# Mutating a minibinder against an AGAP004197-PA-like protein

The target is an AGAP004197-PA-like protein from Protostomia.

Target sequence: MLHRKADIALIGLAVMGQNLILNMDSKGFVVCAYNRTVDKVTHFLENEAKGTNIIGASSLQDMVNKLKKPRKIMMLVKGKRNVGQHVRAGSIGP

Starting binder sequence: DDPIILIIIDEDKGTIYTVTLDYDELLKKKGAKSVTIPLTDPDGKRVKVKAVYNKKKKETTFTYKFKGETLTVRIYFDKKNNLIIGVELEVD

A model of the two together, with the target as the first chain:
Amino acid sequence: MLHRKADIALIGLAVMGQNLILNMDSKGFVVCAYNRTVDKVTHFLENEAKGTNIIGASSLQDMVNKLKKPRKIMMLVKGKRNVGQHVRAGSIGP
Amino acid sequence: DDPIILIIIDEDKGTIYTVTLDYDELLKKKGAKSVTIPLTDPDGKRVKVKAVYNKKKKETTFTYKFKGETLTVRIYFDKKNNLIIGVELEVD
Repeated sequence: MLHRKADIALIGLAVMGQNLILNMDSKGFVVCAYNRTVDKVTHFLENEAKGTNIIGASSLQDMVNKLKKPRKIMMLVKGKRNVGQHVRAGSIGP
Repeated sequence: DDPIILIIIDEDKGTIYTVTLDYDELLKKKGAKSVTIPLTDPDGKRVKVKAVYNKKKKETTFTYKFKGETLTVRIYFDKKNNLIIGVELEVD
């Protein structure tokens, strides 16, 4: 059974996020991609990330479950305004 | 326990913060008012920030100011399951 844990997760699949994930993949890291709008993860994996080792998460709990420990989570925040990203991880920790 | 390492990037300014969330520190007894969180700012300066627990909201919060930018981090924690259940970020 092949079971690959991700080295790092990235939340936020706008242009900068996609470029960062693709760059990390090109350097041999296993990256887990997540976005609040999950359809964007599917689109990314089927298009820009096609043929890569990038894995997707369907939820924050799924993302946490797919990460190696210690868990590294890259979060992209946008703007000079009060723009919050809310991450909920419902998984059982250590 | 292994910590969670948050790498926070402001997409507009390209500034990067690294925050280490240690389960042992965050699981401190209900009476604890604050916890110290290691942070590396965009210049690579390593500091320890004081995060304050709000029992009503079940929320631990800190802010950090860097060259006119204010990072606010809110951490939501489920003590029963030993989990960080949410992290909310604001950059101004």

All structures and binding effects described here are predicted by computation rather than measured in a laboratory.

## The binder's first and seventh strands

The first step makes L6M in binder strand 1, where leucine only grazes target I73 and M75. Predicted binding is essentially unchanged, and the starting design remains the parent sequence. Methionine rests against target M75 and binder D2 gains a salt bridge to target K69, but neither brings an evident advantage.

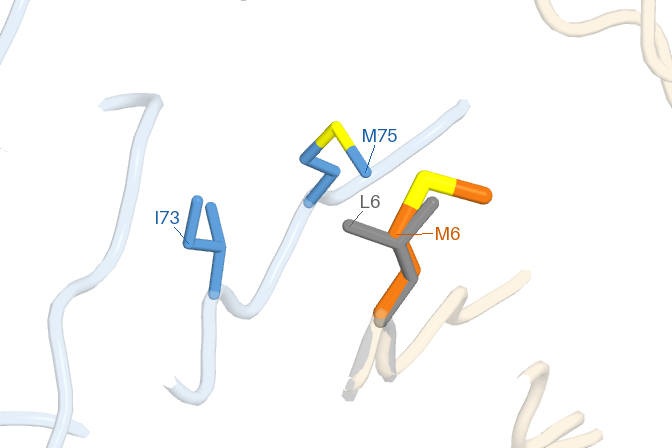
Binder L6M beside target I73 and M75, with the old side chain gray, the new one orange and target residues blue. The close-ups each come from a single predicted structure, whose polar contacts are dashed; the text follows the consensus of the predictions, so the two can differ.

In strand 7, E90K reverses the charge of a binder residue lying against target N82. The variant is predicted to bind much more tightly and becomes the parent sequence. Lysine still touches target N82, while packing changes elsewhere: binder L6, V87 and L89 now meet target I73, M75 and G79, respectively, and some other contacts lapse. Simple charge attraction is an unlikely explanation, since nearby target K80 is also positive.

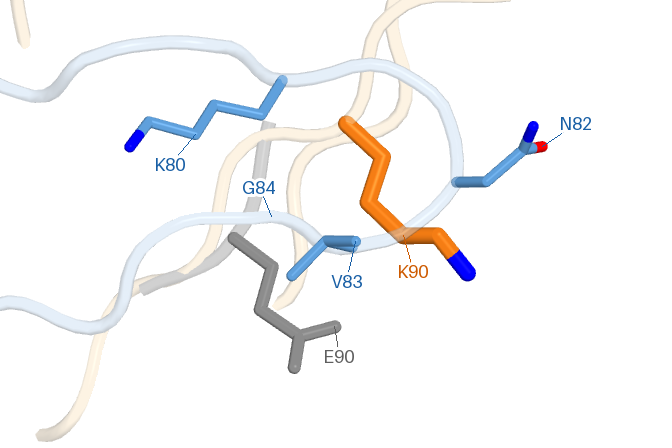
Binder E90K near target K80, N82, V83 and G84, with the old binder laid onto the new pose.

The next step combines I4K, L83M and L89A. Binder I4 lightly touches target R71 and I73, L83 grazes target G90 and S91, and L89 contacts target G79 and shares a backbone hydrogen bond with target K80. The set is predicted to weaken binding greatly and is dropped. The pose shifts, leaving binder K4 against target R71, M83 without a steady partner and A89 on target M75. Charge repulsion and lost leucine bulk may both contribute.

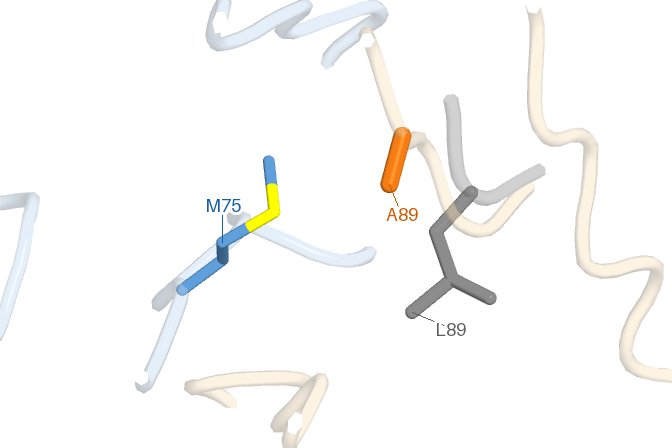
Binder L89A near target M75, with the old binder superimposed on the new pose.

I84W enlarges a strand 7 residue that only just reaches target R88. The variant is predicted to bind about as tightly as the parent sequence and is not retained. Tryptophan lies against that arginine, but binder P3 and L89 lose contact with target P70 and G79, possibly offsetting the added packing.

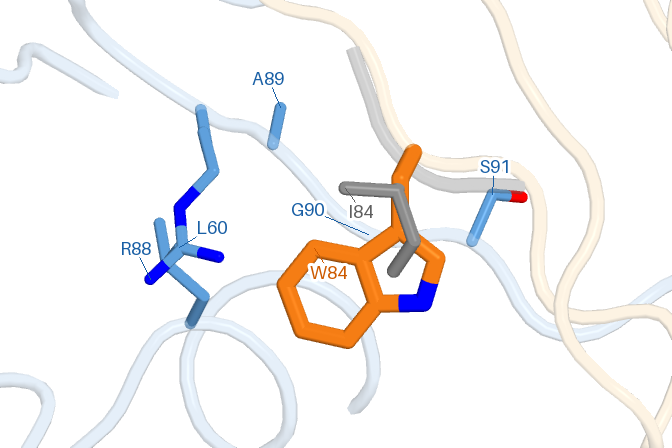
Binder I84W with target L60, R88, A89, G90 and S91.

I5Q places a polar side chain in strand 1, where isoleucine touches target K72 and forms backbone hydrogen bonds with target R71 and I73. Predicted binding hardly moves, so I5 stays. Glutamine preserves these contacts, which suggests that backbone pairing matters more here than a hydrophobic side chain.

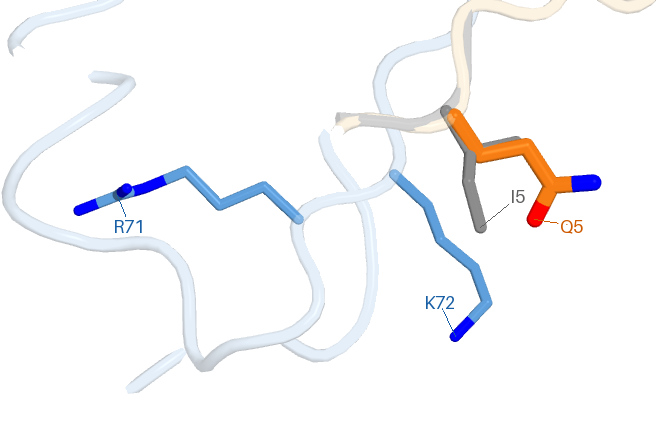
Binder I5Q next to target R71 and K72.

Farther along the strand, D10E lengthens an acid in marginal contact with target V77 and G79. No appreciable change in binding is predicted, and D10 is kept. Glutamate hydrogen-bonds to the backbone of target G79, a gain perhaps cancelled by the loss of the backbone bond between binder L89 and target K80.

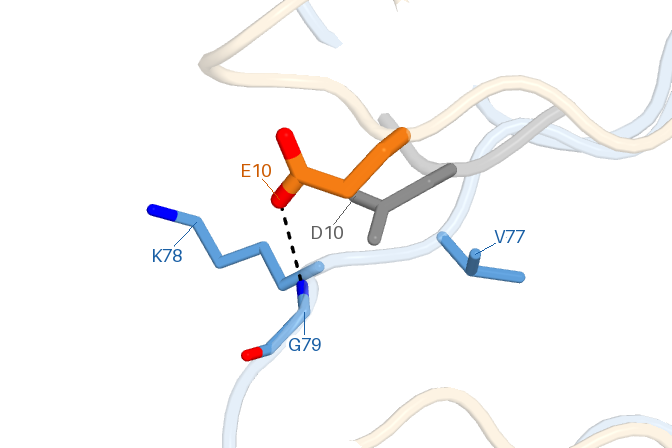
Binder D10E alongside target V77, K78 and G79.

## Around the target strand carrying M75

E11D, Y23W and I85V arrive together. Binder loop residue E11 lies against target M16, L76 and K78 and pairs its backbone with target V77. In the binder helix, Y23 touches target G93 and P94, while strand 7 residue I85 has both packing and a backbone bond with target A89. The variant is predicted to bind more weakly and is discarded. Aspartate gains a salt bridge to target K78 but leaves M16, tryptophan loses target P94, and valine loses target A89. The lost contacts may outweigh the new charge pair.

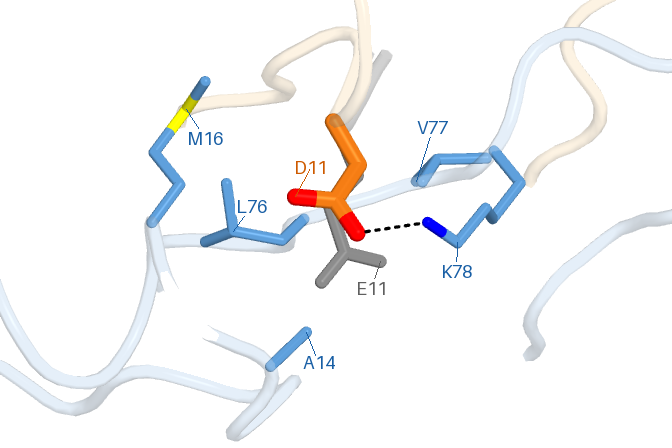
Binder E11D among target A14, M16, L76, V77 and K78.

Another step joins I4Q, Y23V and V87I. In the parent sequence, I4 skims target R71 and I73, Y23 meets target G93 and P94, and V87 rests on target M75. These mutations are predicted to weaken binding substantially, and none is kept. Glutamine reaches target S91 and isoleucine still meets target M75, but valine only brushes target S91 and I92. Removing the aromatic ring is one plausible cost, although its effect is not isolated.

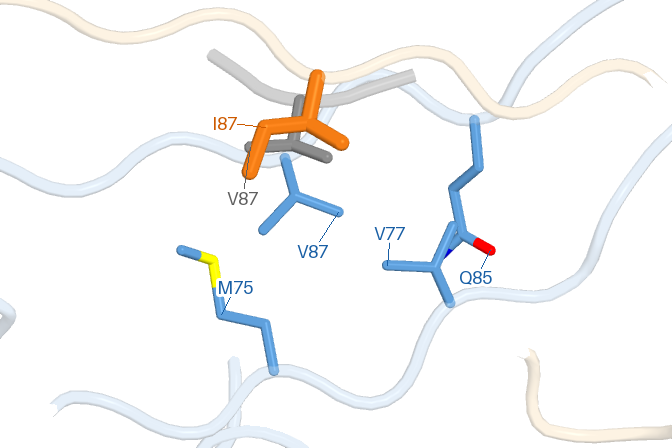
Binder V87I with target M75, V77, Q85 and V87.

I7V, I85V and V87S shrink binder side chains that lie against target M74, A89 and M75, respectively. The resulting design is predicted to bind more weakly, so the parent sequence stands. Binder V7 keeps its contacts, whereas V85 and S87 make backbone bonds without the former packing. Reduced hydrophobic burial is a likely cause.

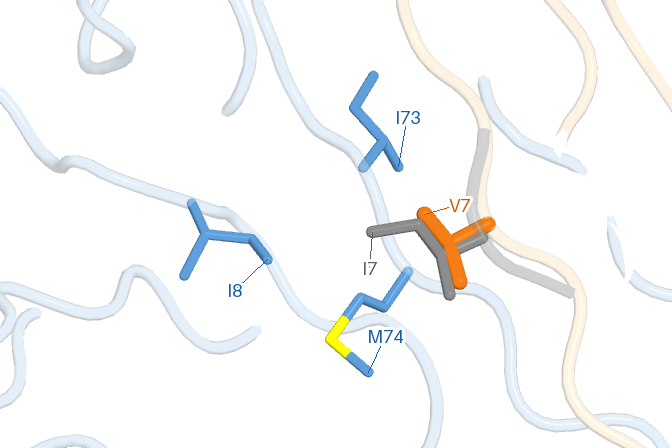
Binder I7V near target I8, I73 and M74.

I85V is then made alone, trimming the side chain that meets target A89. It is predicted to leave binding about the same and is not adopted. The packing disappears while the backbone bond survives. Since this trim seems tolerable, the earlier combinations containing it probably suffer from their other mutations, or from interplay among them.

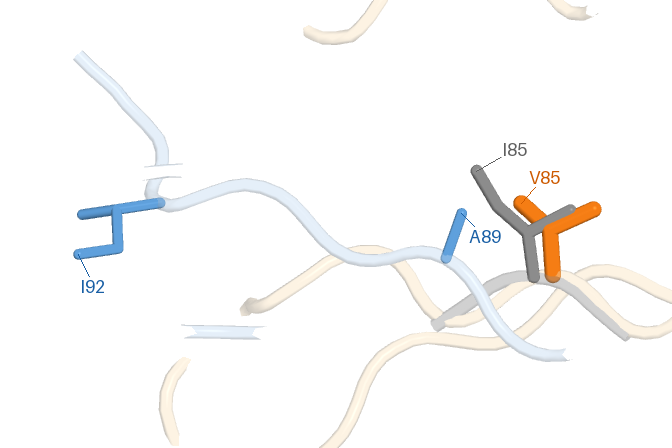
Binder I85V beside target A89 and I92.

## Strand ends and neighboring loops

K90W replaces the binder lysine touching target N82 with a bulky aromatic residue. This design is predicted to bind far more weakly, and K90 stays. Tryptophan scarcely reaches target G84, and the packing that binder L6, V87 and L89 gained with E90K is undone. Position 90 may therefore influence how both strands sit on the target.

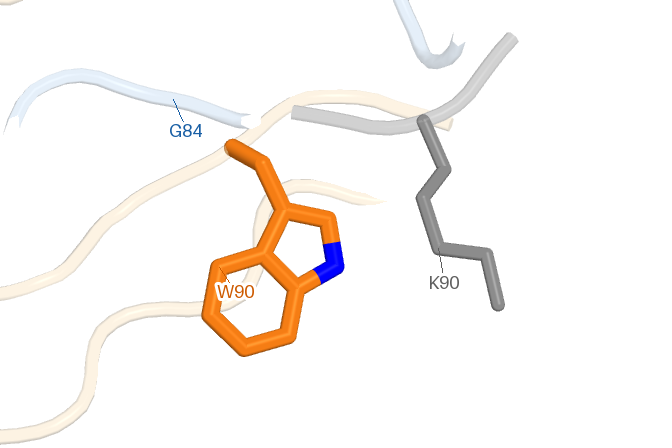
Binder K90W near target G84, with the old binder overlaid on the new pose.

D2N, E11F and L83I alter the binder's salt bridge partner for target K69, its loop contact with target M16, L76, V77 and K78, and a light contact with target G90 and S91. Together they are predicted to weaken binding sharply and are set aside. Asparagine loses the salt bridge, and phenylalanine keeps target M16 and L76 but loses K78 and the V77 backbone bond. Isoleucine's new pairing with target A89 apparently cannot make up for these polar interactions.

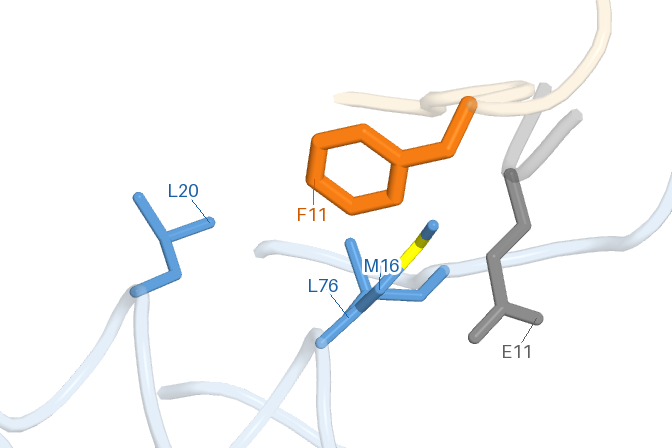
Binder E11F with target M16, L20 and L76, the old binder placed on the new pose.

The following step makes L6F, I84K and V87K, at binder residues that touch target I73, graze target R88 and touch target M75, respectively. The variant is predicted to bind much more weakly and is dropped. No reliable binding geometry emerges, so contacts cannot explain the result. On general grounds, lysines near an arginine and a hydrophobic methionine could be unfavorable.

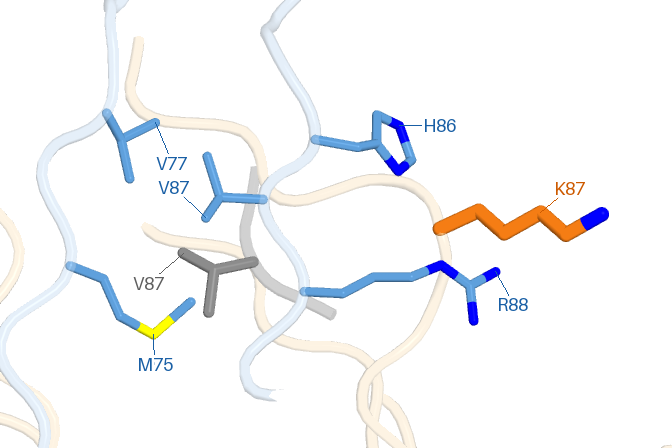
Binder V87K near target M75, V77, H86, V87 and R88, with the variant laid onto the earlier design's pose.

I5T revisits the strand 1 isoleucine that pairs with target R71 and I73 and leans on K72. The binder is predicted to hold about as tightly as before, and the parent sequence is unchanged. Threonine, like glutamine, keeps these contacts, again pointing to a role played mainly by the backbone.

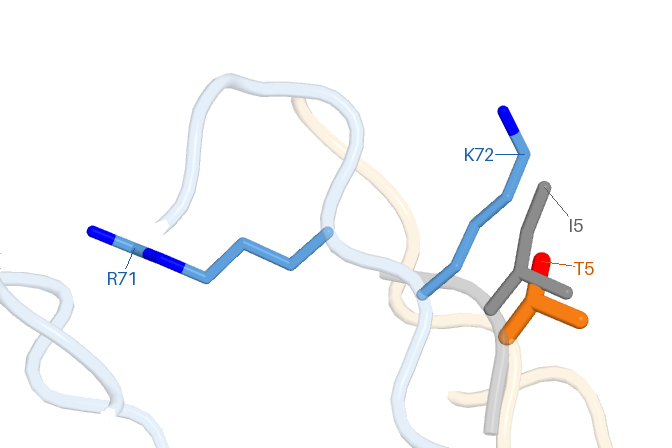
Binder I5T beside target R71 and K72.

Y23S, R74N and L83H change the binder's helix contact with target G93 and P94, a faint strand 6 contact with target H86, and another faint contact with target G90 and S91. The combination is predicted to weaken binding and is not carried forward. Histidine hydrogen-bonds to target S91, but serine and asparagine find no lasting partners. Losing the tyrosine may matter, though other mutations again accompany it.

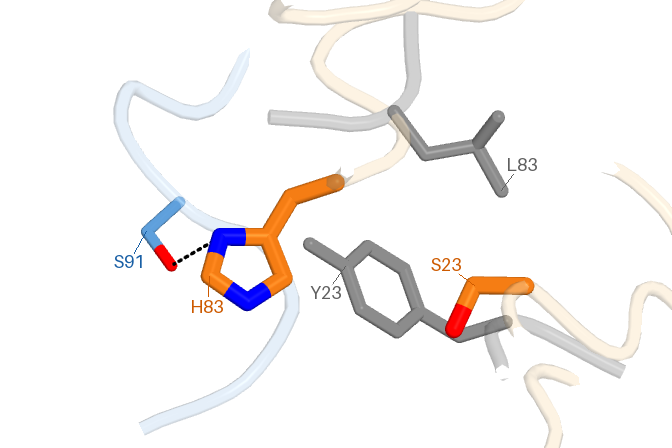
Binder L83H and Y23S with target S91, the old binder laid onto the new pose.

## The target surface around M16, L76 and K78

E11K reverses the charge of the binder loop residue lying across target M16, L76 and K78. On its own, it is predicted to weaken binding greatly, so glutamate remains. Lysine retains the backbone bond to target V77 and lies against V77 and K78, but leaves M16 and L76. Lost packing and adjacent positive charges probably both count against it.

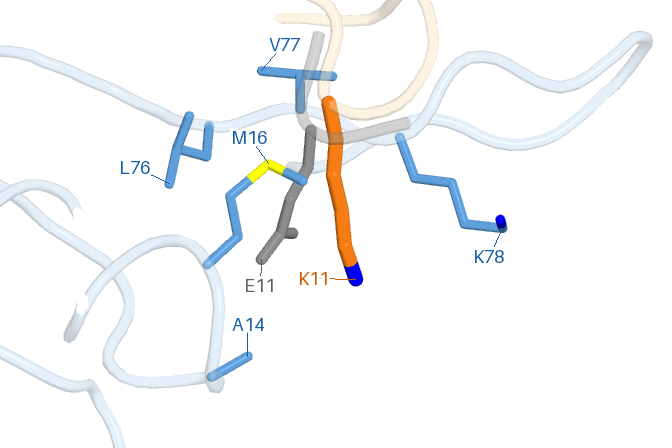
Binder E11K among target A14, M16, L76, V77 and K78.

E11G removes that same side chain from target M16, L76 and K78 altogether. The variant is predicted to bind more weakly and is not kept. Only the backbone bond to target V77 survives at this position. The penalty is milder than with lysine, consistent with glycine losing useful contacts without adding repulsion.

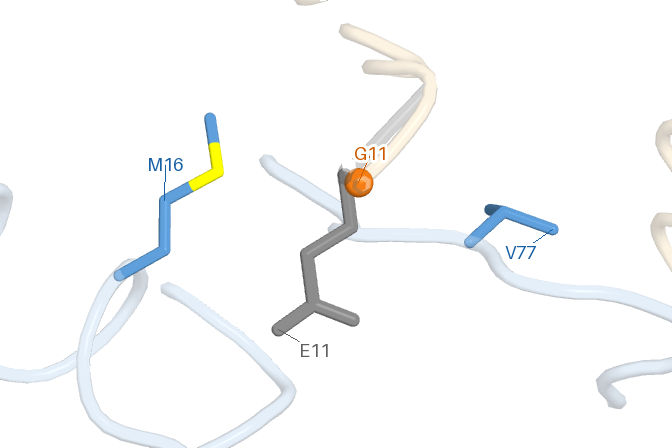
Binder E11G near target M16 and V77, with the old binder superimposed on the new pose.

I9W, E11I and I84N form the next step. Binder I9 touches target M16, M74 and L76, E11 spans target M16, L76 and K78, and I84 grazes target R88. This design is predicted to bind far more weakly and is discarded. Tryptophan trades target M16 and L76 for L20, isoleucine loses target K78, and asparagine hydrogen-bonds to target R88. Loss of the acid fits the other results at binder position 11, though tryptophan's bulk may contribute.

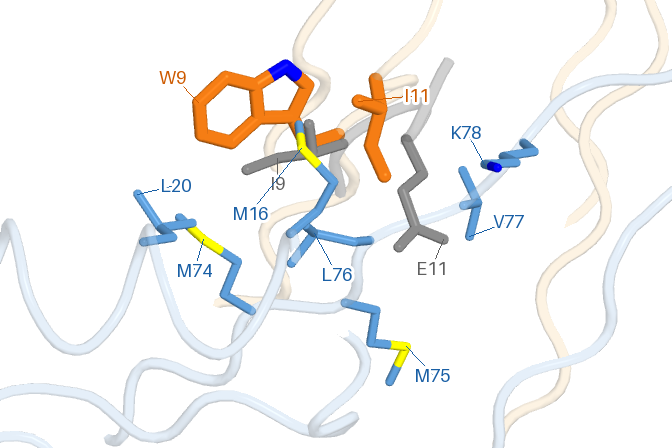
Binder I9W and E11I with target M16, L20, M74, M75, L76, V77 and K78.

## The target strand from H86 to I92

I4V, I84V and G86E alter binder residues with only glancing contacts: I4 with target R71 and I73, I84 with target R88, and G86 with target V87. The mutations are predicted to strengthen binding, and this variant becomes the parent sequence. Binder V4 meets target I92, V84 meets target S91, and E86 hydrogen-bonds to target H86 while lying against H86 and R88. An acid plausibly suits this histidine and arginine surface, but no mutation can be credited separately.

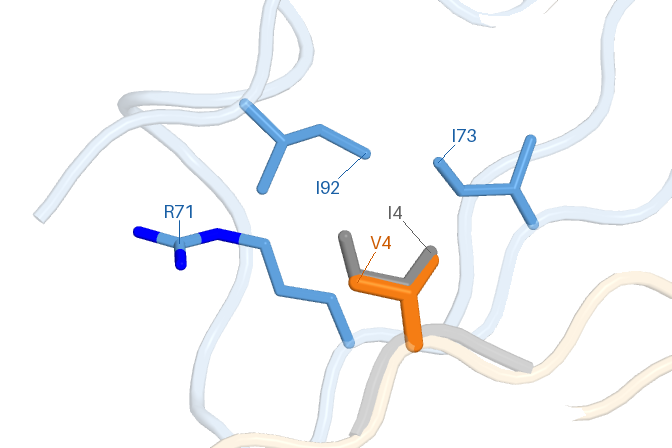
Binder I4V with target R71, I73 and I92.

## The interface as a whole

The best design overall carries I4V, I84V, G86E and E90K, and is predicted to bind much more tightly than the starting binder.

Final binder sequence: DDPVILIIIDEDKGTIYTVTLDYDELLKKKGAKSVTIPLTDPDGKRVKVKAVYNKKKKETTFTYKFKGETLTVRIYFDKKNNLVIEVELKVD

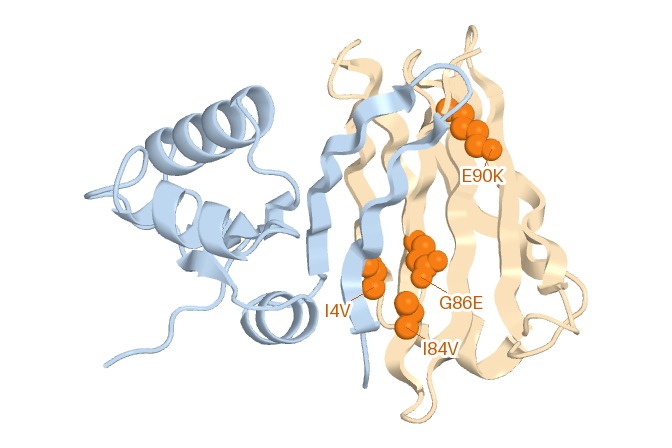
The whole final complex, with the target pale blue, the binder pale orange and side chains that differ from the start as orange spheres.

The predictions favor a binder that pairs two strands with the target through backbone hydrogen bonds. Binder I5, I7 and I9 follow target R71 to V77, while L83, I85, V87, L89 and V91 pair along target K80 to I92. Binder position 5 tolerates polar side chains, and position 85 accepts valine. The favored design keeps aliphatic residues at 7, 9, 87 and 89 against target M74 to V77.

The clearest side-chain preferences are glutamate at binder position 11, which reaches target M16 and L76 while placing negative charge near K78, and lysine at binder position 90. With support only from combined mutations, the predictions also favor binder D2 by target K69, Y23 over target G93 and P94, E86 by target H86 and R88, and valines at 4 and 84. They argue against lysine or glycine at 11, glutamate or tryptophan at 90 and, more tentatively, positive charges facing target R71 or R88 and polar side chains against target M75.